# Mutating an antibody Fv against an SDR family oxidoreductase

The surface covered by the binder comprised helices, an adjoining strand and a loop, with many acidic side chains set among hydrophobic ones. It belonged to an SDR family NAD(P)-dependent oxidoreductase from Alphaproteobacteria, of which this sequence may be one domain.

Target: MKDFSGKIAVVTGGGSGIGRALVQALTSEGCSVAMCDIREADMLETVRIAEKTAVQGVKITTFVADVAQEKETLAFRDHTGEQHETDHVHLLFNNAGIGGGGSMINTP

Starting Fv: VH: QVQLQQSGTELVMPGASVKMSCKASGYSKSGGAMHWVKQRPGQGLEWIGSIYFGGGIASHNEKFKGKATLTVDESSSTAYMQLSSLTSEDSAVYFCSRPPFRSSPRDYWGQGTSVTVSS VL: DIVLTQSPAILSVSPGERVSFSCRASQNVYNYVHWYQQRTNESPRLIIKYTSTLISGIPSRFSGSGSGTDFTLSINSVESEDIADYYCQQTLRNKYTFGGGTKLELK

Modelled complex:
Amino acid sequence: MKDFSGKIAVVTGGGSGIGRALVQALTSEGCSVAMCDIREADMLETVRIAEKTAVQGVKITTFVADVAQEKETLAFRDHTGEQHETDHVHLLFNNAGIGGGGSMINTP
Amino acid sequence: QVQLQQSGTELVMPGASVKMSCKASGYSKSGGAMHWVKQRPGQGLEWIGSIYFGGGIASHNEKFKGKATLTVDESSSTAYMQLSSLTSEDSAVYFCSRPPFRSSPRDYWGQGTSVTVSS
Amino acid sequence: DIVLTQSPAILSVSPGERVSFSCRASQNVYNYVHWYQQRTNESPRLIIKYTSTLISGIPSRFSGSGSGTDFTLSINSVESEDIADYYCQQTLRNKYTFGGGTKLELK
């Protein structure tokens, strides 16, 4: 079993479904999460749910992005680096579920 | 080293538009965001919005949606802000700013662009 | 929107005194609060990031503390060069806000 405490994960499509469940599970194990989705309200609901079980000190950040669009994915990367003060993340969950295949760009 | 150079003072008529610039120099060519801040004479700082160079994705203070339009030219490292339908409430100094980026340990601010909307 | 309320509006002090600036957020902002100094006729500059991290080049008499909704900037011995307006800022999510500011002036 991996220890998630103190680590940072990126979750695309974190506003619903499997992405939301991942955010909740990761944050309950002590992992900070940067998520993106196309609808802010959905991500804020994920934040509300995940904060109830998140380990103290975990940070949950959101970014509105369509990861099918490269420019939006690059902006998400830069935002995540700023918000979590990091050049890299420990885990990447590309779960956006965008038809025809998502893109995974949030890496140093 | 790093400098943010803003365009010069604007004196404009009510109802007009103005477009100001903020050129970054001395940075590496990686992304990051440019922020815009309003300050009326004798008053505090008000965040207008931000825009990422890498994607051109903007976020706005809701108060400024429809008032301010943010764009970037990544090739020239220049950010732009256009203010529309100007009124006396828009008379202010407008700053551009970049927060600390990982390789840059401090923030940088432009010198400000003064906009005066005549009555 | 997250509202930041700074108090008091004006602090009047003598050189050498300790002062504290208050910033209260309308909701939890974790440690995403930053402090800016703006001297007369100058652009603002960041002095404290993420609640308590001192920016390089800023004198050690400045410090920050707090968490969640209550944040404090302190100067443990005010010098004349510290006379300025001070603003807190929150950067949680993509909608940033500044507090209304506190003016530090000499008695």
């Amino acid at each position: 079993m991996k220890d998630f405490s103190g680590k940072i994960a990126v979750v695309t499509g974190g506003g619903s479904g499997i992405g939301r469940a991942l955010v909740q599970a990761l944050t309950s194990e002590g992992c900070s999460v940067a998520m993106c989705d196309i609808r802010e309200a959905d991500m804020l609901e994920t934040v509300r749910i995940a904060e109830k079980t998140a380990v103290q000190g975990v940070k949950i950040t959101t970014f509105v992005a369509d990861v099918a669009q490269e420019k939006e994915t690059l902006a998400f990367r830069d935002h995540t680096g700023e918000q979590h003060e990091t050049d890299h993340v420990h885990l990447l969950f590309n779960n956006a579920g965008i038809g025809g295949g998502g893109s995974m760009i949030n890496t140093p | 080293q790093v400098q943010l150079q803003q365009s010069g003072t604007e004196l404009v008529m009510p109802g007009a538009s103005v477009k100001m610039s903020c050129k970054a120099s001395g940075y590496s060519k990686s992304g990051g965001a440019m922020h815009w801040v309003k300050q009326r004479p004798g008053q505090g700082l008000e965040w207008i919005g931000s825009i990422y160079f890498g994607g051109g994705i903007a976020s706005h203070n809701e108060k400024f949606k429809g008032k301010a339009t943010l764009t970037v030219d990544e090739s020239s490292s220049t950010a732009y802000m256009q203010l529309s339908s100007l009124t006396s409430e828009d008379s202010a100094v407008y700053f551009c700013s970049r927060p600390p980026f990982r390789s840059s340990p401090r923030d940088y601010w432009g010198q400000g662009t003064s906009v005066t909307v005549s009555s | 929107d997250i509202v930041l309320t700074q108090s008091p509006a004006i602090l009047s002090v003598s050189p050498g005194e300790r002062v504290s600036f208050s910033c209260r957020a309308s909701q939890n902002v974790y440690n995403y609060v930053h402090w800016y100094q703006q001297r007369t006729n100058e652009s603002p500059r960041l002095i404290i990031k993420y609640t308590s991290t001192l920016i390089s080049g800023i004198p050690s008499r400045f410090s920050g503390s707090g968490s969640g909704t209550d944040f404090t900037l302190s100067i443990n011995s005010v010098e004349s060069e510290d006379i300025a307006d001070y603003y807190c800022q929150q950067t949680l999510r993509n909608k940033y806000t500044f507090g209304g500011g506190t003016k530090l002036e000499l008695k």

All structures and binding changes were predicted by computer, and none was measured. Binder residues are labeled heavy or light and numbered sequentially along each chain, without an antibody numbering scheme.

At the start, heavy Tyr52 lay against target Phe63, Ala75, Asp78 and His79, hydrogen bonding to His79 and Glu82. Heavy Ile57 rested on target Glu72 and Ala75, and heavy Arg102 formed a salt bridge with target Asp87. Each variant was built from, and compared with, the best design so far, called the working design.

## Heavy G31S and light N94R

Heavy G31S with light N94R was evaluated for its effect on binding, and the prediction was neutral. In CDR-H1, serine grazed target Asp78 as glycine had. In CDR-L3, Asn94 had rested on target Phe63, whereas the longer arginine only brushed His79 and found no acidic partner. Heavy Tyr52 also lost its packing against Phe63. The starting Fv remained the working design.

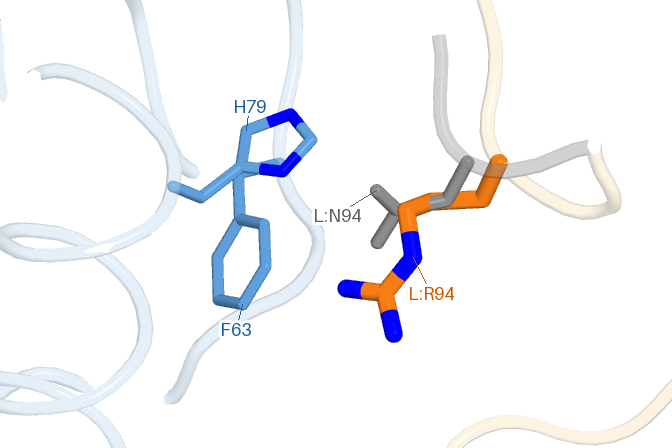
Light N94R near target Phe63 and His79, with the old side chain gray, the new one orange and target residues blue. Only one of the repeated predictions is pictured each time, with dashes for its possible hydrogen bonds; the text counts only contacts that most of the models share.

## Light Y32I and Y50P

For the complex, light Y32I with Y50P was a predicted affinity-neutral change. Tyr32 in CDR-L1 had skimmed target Lys59 and Thr61, and isoleucine settled against Lys59. Position 50 in CDR-L2 traded a glancing contact with target Gln83 for one with Glu85. Light Asn94 gained packing on target His79, and light Tyr96 a hydrogen bond to Glu82. These additions brought no net benefit, and neither mutation was kept.

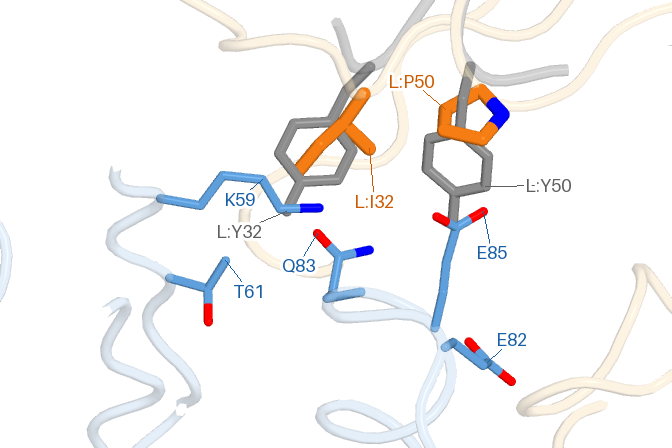
Light Y32I and Y50P with target Lys59, Thr61, Glu82, Gln83 and Glu85.

## Heavy S103H

Heavy S103H left the Fv a stronger predicted binder. Neither serine nor histidine at this CDR-H3 position held a steady contact with the target. Elsewhere, the heavy Ala33 backbone gained a hydrogen bond to target Glu82, light Tyr32 one to Glu51, and light Arg93 a salt bridge with Glu40. The benefit therefore seemed indirect, perhaps a change in how the Fv was seated. This variant became the working design.

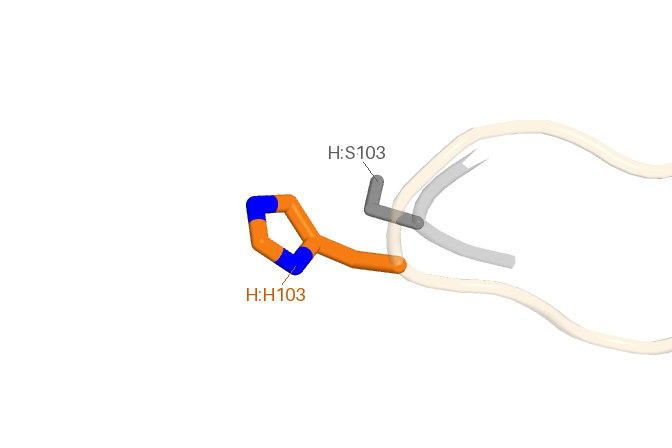
Heavy S103H, with the old binder laid onto the new pose and no target residue close enough to draw.

## Heavy A33Y and H35K

Between heavy A33Y with H35K and the working design, predicted binding favored the working design by a wide margin. Both CDR-H1 residues had hydrogen bonded to target Glu82, Ala33 through its backbone and His35 through its side chain. The variant could not be placed reliably, so its contacts were unknown. Tyrosine may have crowded the site, or flexible lysine may have been a poor substitute for the histidine ring despite its complementary charge. Both were discarded.

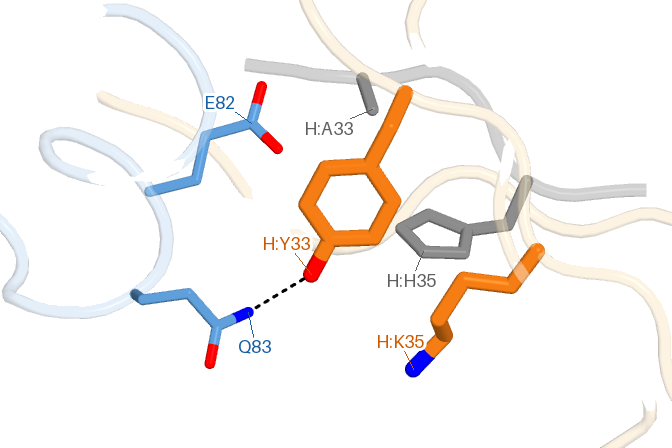
Heavy A33Y and H35K with target Glu82 and Gln83.

## Heavy H35Y and G55D

Heavy H35Y with G55D was assessed next, and the computed verdict was strongly unfavorable. No dependable binding geometry emerged. Replacing His35 again removed a partner of target Glu82. Gly55 in CDR-H2 had lain just within reach of target Lys71 and Leu74, and aspartate added bulk and negative charge beside an already acidic helix. Either mutation could have been responsible, and neither was kept.

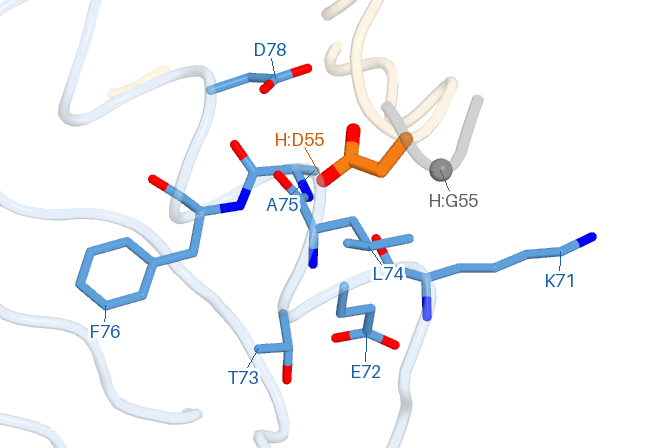
Heavy G55D laid onto the earlier design's pose, near target residues including Lys71, Leu74, Ala75 and Asp78.

## Heavy Y52R

In the modeled complex, heavy Y52R was a sharply affinity-reducing change. This CDR-H2 tyrosine had packed against target Phe63, Ala75, Asp78 and His79 while hydrogen bonding to His79. With arginine, the Fv found no convincing position. Because this mutation was made alone, the loss could be assigned to it: a positive charge near Asp78 apparently could not replace a broad aromatic ring. Tyr52 stayed.

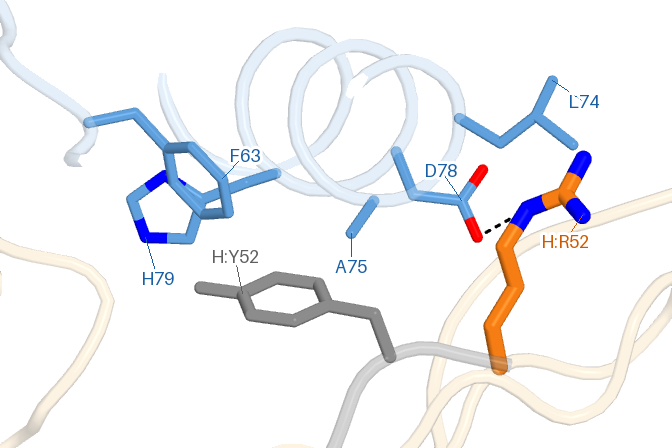
Heavy Y52R with target Phe63, Leu74, Ala75, Asp78 and His79.

## Heavy G31S and light Y50T

Heavy G31S with light Y50T left the Fv a far weaker predicted binder, with no trustworthy pose. Heavy Gly31 had only grazed target Asp78, while light Tyr50 by now lay against target Lys59. Since G31S had appeared in a neutral variant, suspicion fell on the loss of the tyrosine. Proline had been tolerated at light 50, but in the starting Fv, where that packing had not formed. The working design was unchanged.

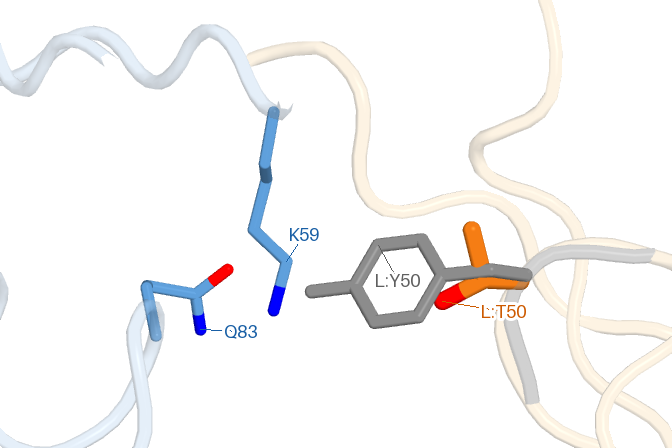
Light Y50T laid onto the earlier design's pose, with target Lys59 and Gln83.

## Heavy G31P and G55L

Heavy G31P with G55L, set against the working design, was at a large predicted disadvantage. The glycines had lightly touched the target, Gly31 at Asp78 and Gly55 at Lys71 and Leu74, and the variant's placement was uncertain. Glycine permits close approach and unusual backbone angles, so rigid proline or bulky leucine may have disturbed either loop. Both glycines were retained.

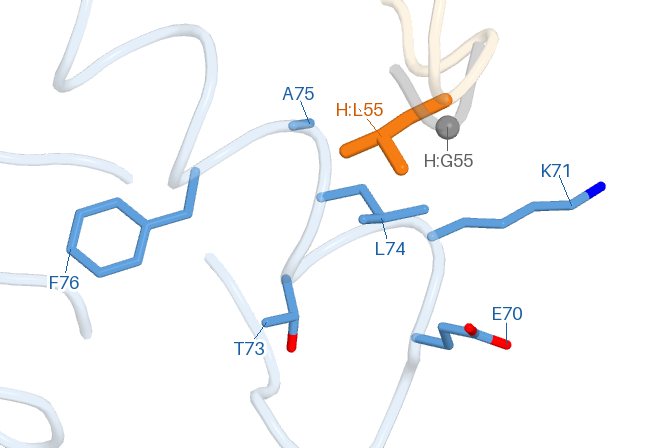
Heavy G55L laid onto the earlier design's pose, near target residues including Lys71, Leu74 and Ala75.

## Heavy G32N and G55E

Heavy G32N with G55E was evaluated, and the predicted effect on binding was very unfavorable. Gly32 had sat at the edge of target Asp78 and Glu82, and the variant gave no reliable complex. Acidic and hydrophobic replacements of Gly55 had now fared equally badly, suggesting a limit of space or backbone shape more than charge. Each had come with a second mutation, however, so this remained an inference. The pair was dropped.

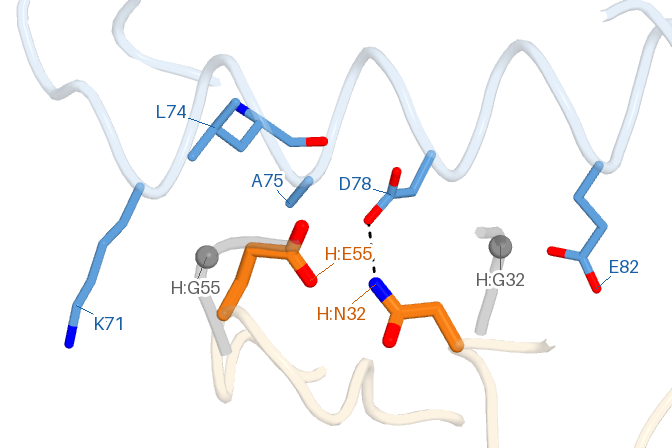
Heavy G55E and G32N with target Lys71, Leu74, Ala75, Asp78 and Glu82.

## Light Y50S and Y96N

For the Fv bound to its target, light Y50S with Y96N was predicted to reduce affinity greatly. Tyr50 had packed on target Lys59, and Tyr96 in CDR-L3 had hydrogen bonded to target Gln83. The variant's pose was unresolved. Serine and asparagine can form hydrogen bonds but probably lacked the reach and surface of the rings they replaced. Both tyrosines stayed.

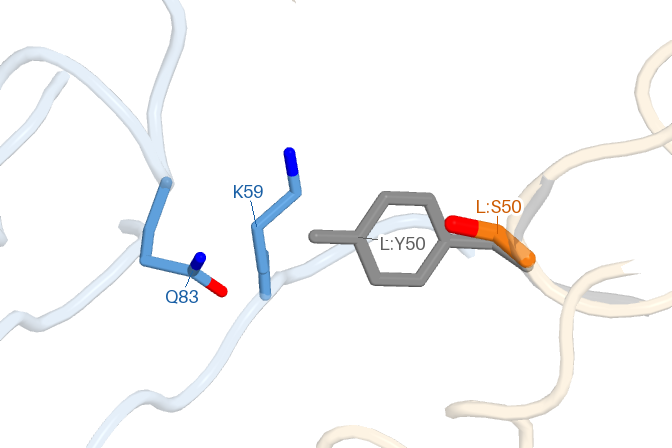
Light Y50S laid onto the earlier design's pose, with target Lys59 and Gln83.

## Heavy S30T and light N94K

Heavy S30T with light N94K made the Fv a better predicted binder. Heavy position 30 had no lasting target contact with either side chain. Light Lys94 kept the backbone hydrogen bond that asparagine had made to target Glu40 and added packing against it, a plausible source of the gain, though the mutations were not separated. Charge alone was an unlikely explanation, as no salt bridge appeared and arginine here had been part of a neutral variant. Both mutations entered the working design.

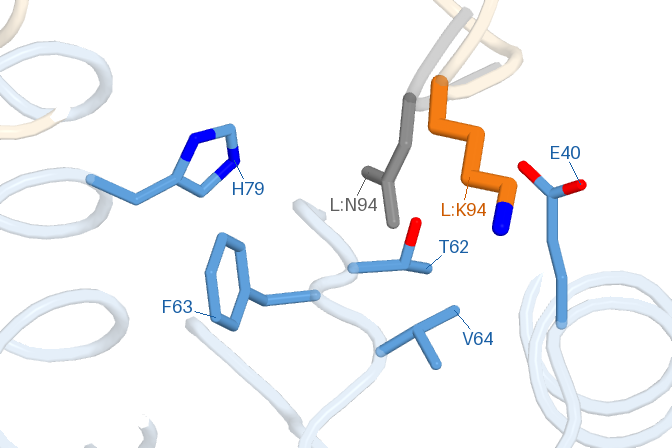
Light N94K with target Glu40, Thr62, Phe63, Val64 and His79.

## Heavy F53P and S104L

Against heavy F53P with S104L, the predicted advantage went to the working design. Position 53 in CDR-H2 brushed target Asp78 before and after, and position 104 in CDR-H3 made no steady contact. Light Tyr50 gained a hydrogen bond to target Gln83, but heavy Tyr52 lost its packing on Asp78. Proline may have shifted its important neighbor. Neither mutation was adopted.

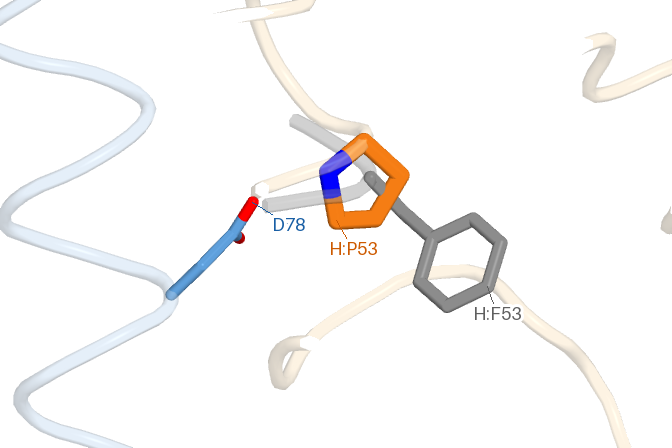
Heavy F53P with target Asp78.

## Heavy P100F

Heavy P100F was examined alone, and the computed effect on binding was strongly unfavorable. The CDR-H3 proline had skimmed target Glu82 and Glu85, whereas phenylalanine held no steady contact. Heavy Arg102 gained packing on target Gly81, but heavy Pro99 lost its packing on Glu82, and light Lys94 its packing on Glu40. Pro100 had probably served to shape the loop, and it was retained.

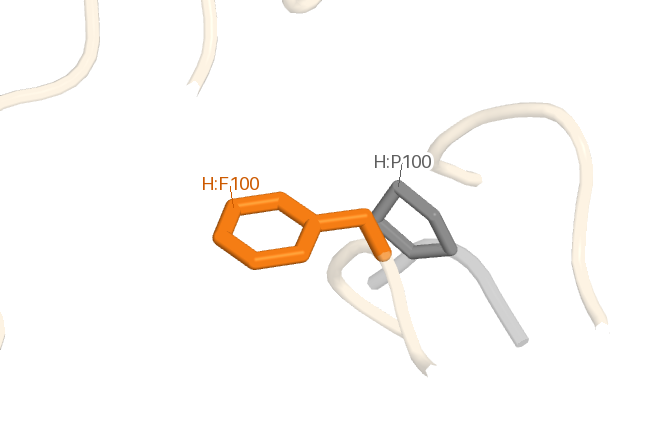
Heavy P100F, with the old binder laid onto the new pose and no target residue close enough to draw.

## Heavy A33S and F101S

In complex with the target, heavy A33S with F101S was a predicted affinity-enhancing change. Ser33 kept the backbone hydrogen bond to target Glu82 and added another through its hydroxyl, apparently fitting where tyrosine may have been too large. Ser101 lightly touched Glu82 as well as Glu85, which phenylalanine had grazed.

Heavy Gly32 gained a backbone hydrogen bond to target Asp78, heavy Arg102 packed on Glu85, and light Tyr50 bonded to Gln83, although light Lys94 lost its packing on Glu40. Both serines were carried forward, their separate contributions unknown.

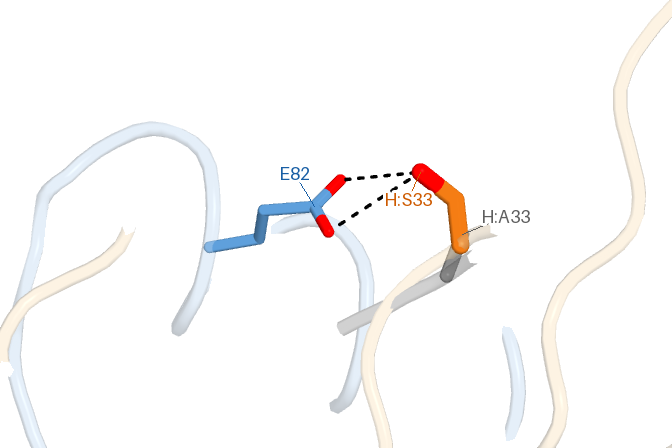
Heavy A33S with target Glu82.

## Light N31K and R93T

Light N31K with R93T left the Fv with stronger predicted binding. Asn31 in CDR-L1 had made no steady contact, but lysine reached target Glu51 to form a salt bridge and hydrogen bonded to the backbone of Val58. Arg93 had packed on target Leu44, while threonine only brushed Leu44 and Glu40. Neighboring light Lys94 regained its packing on Glu40. The new salt bridge offered a likely, though not isolated, explanation, and both mutations were kept.

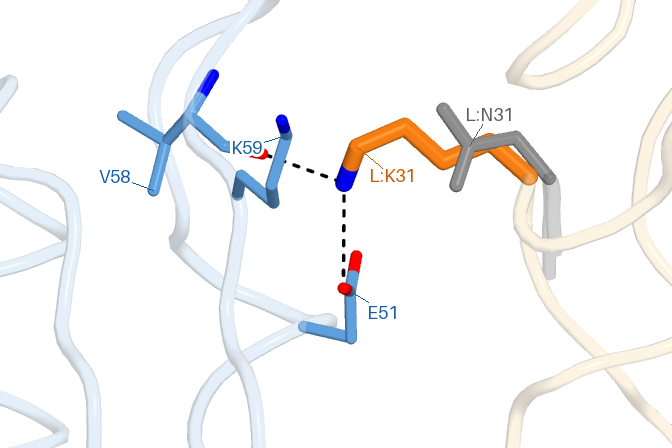
Light N31K with target Glu51, Val58 and Lys59.

## The final design and the target's preferences

The best design carried heavy S30T, A33S, F101S and S103H with light N31K, R93T and N94K. Its interface was modeled with confidence, and its predicted binding was far better than that of the starting Fv.

Final Fv: VH: QVQLQQSGTELVMPGASVKMSCKASGYSKTGGSMHWVKQRPGQGLEWIGSIYFGGGIASHNEKFKGKATLTVDESSSTAYMQLSSLTSEDSAVYFCSRPPSRHSPRDYWGQGTSVTVSS VL: DIVLTQSPAILSVSPGERVSFSCRASQNVYKYVHWYQQRTNESPRLIIKYTSTLISGIPSRFSGSGSGTDFTLSINSVESEDIADYYCQQTLTKKYTFGGGTKLELK

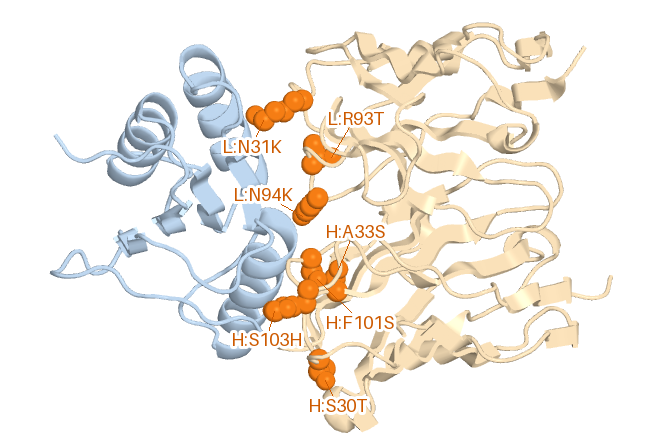
The final complex, with the target pale blue, the binder pale orange and side chains that differ from the start as orange spheres.

The predictions favored an aromatic anchor, heavy Tyr52, against target Phe63, Ala75, Asp78 and His79, with heavy Ile57 packing nearby. Around it, they favored small residues that brought hydrogen bond donors to the acidic helix: heavy Gly32 and Gly54 at target Asp78, and heavy Ser33 at Glu82.

Farther out, the favored design met target acids with basic or polar partners: heavy Arg102 and, by the end, His103 at Asp87, light Lys49 at Glu85, light Lys31 and Tyr32 at Glu51, and light Lys94 at Glu40. Light Tyr50 spanned target Lys59 and Gln83, while light Tyr30 and Leu92 covered target Val47 and Leu44, respectively.

The clearest mutations to avoid were heavy Y52R and P100F, each predicted to be very costly alone. Paired mutations also argued, less directly, against replacing heavy His35 or Gly55, placing bulky side chains at heavy 32 or 33, or shrinking light Tyr50 and Tyr96 to small polar residues. On this acidic surface, the predictions favored positive charge where it could reach a partner without displacing aromatic packing or disturbing a loop.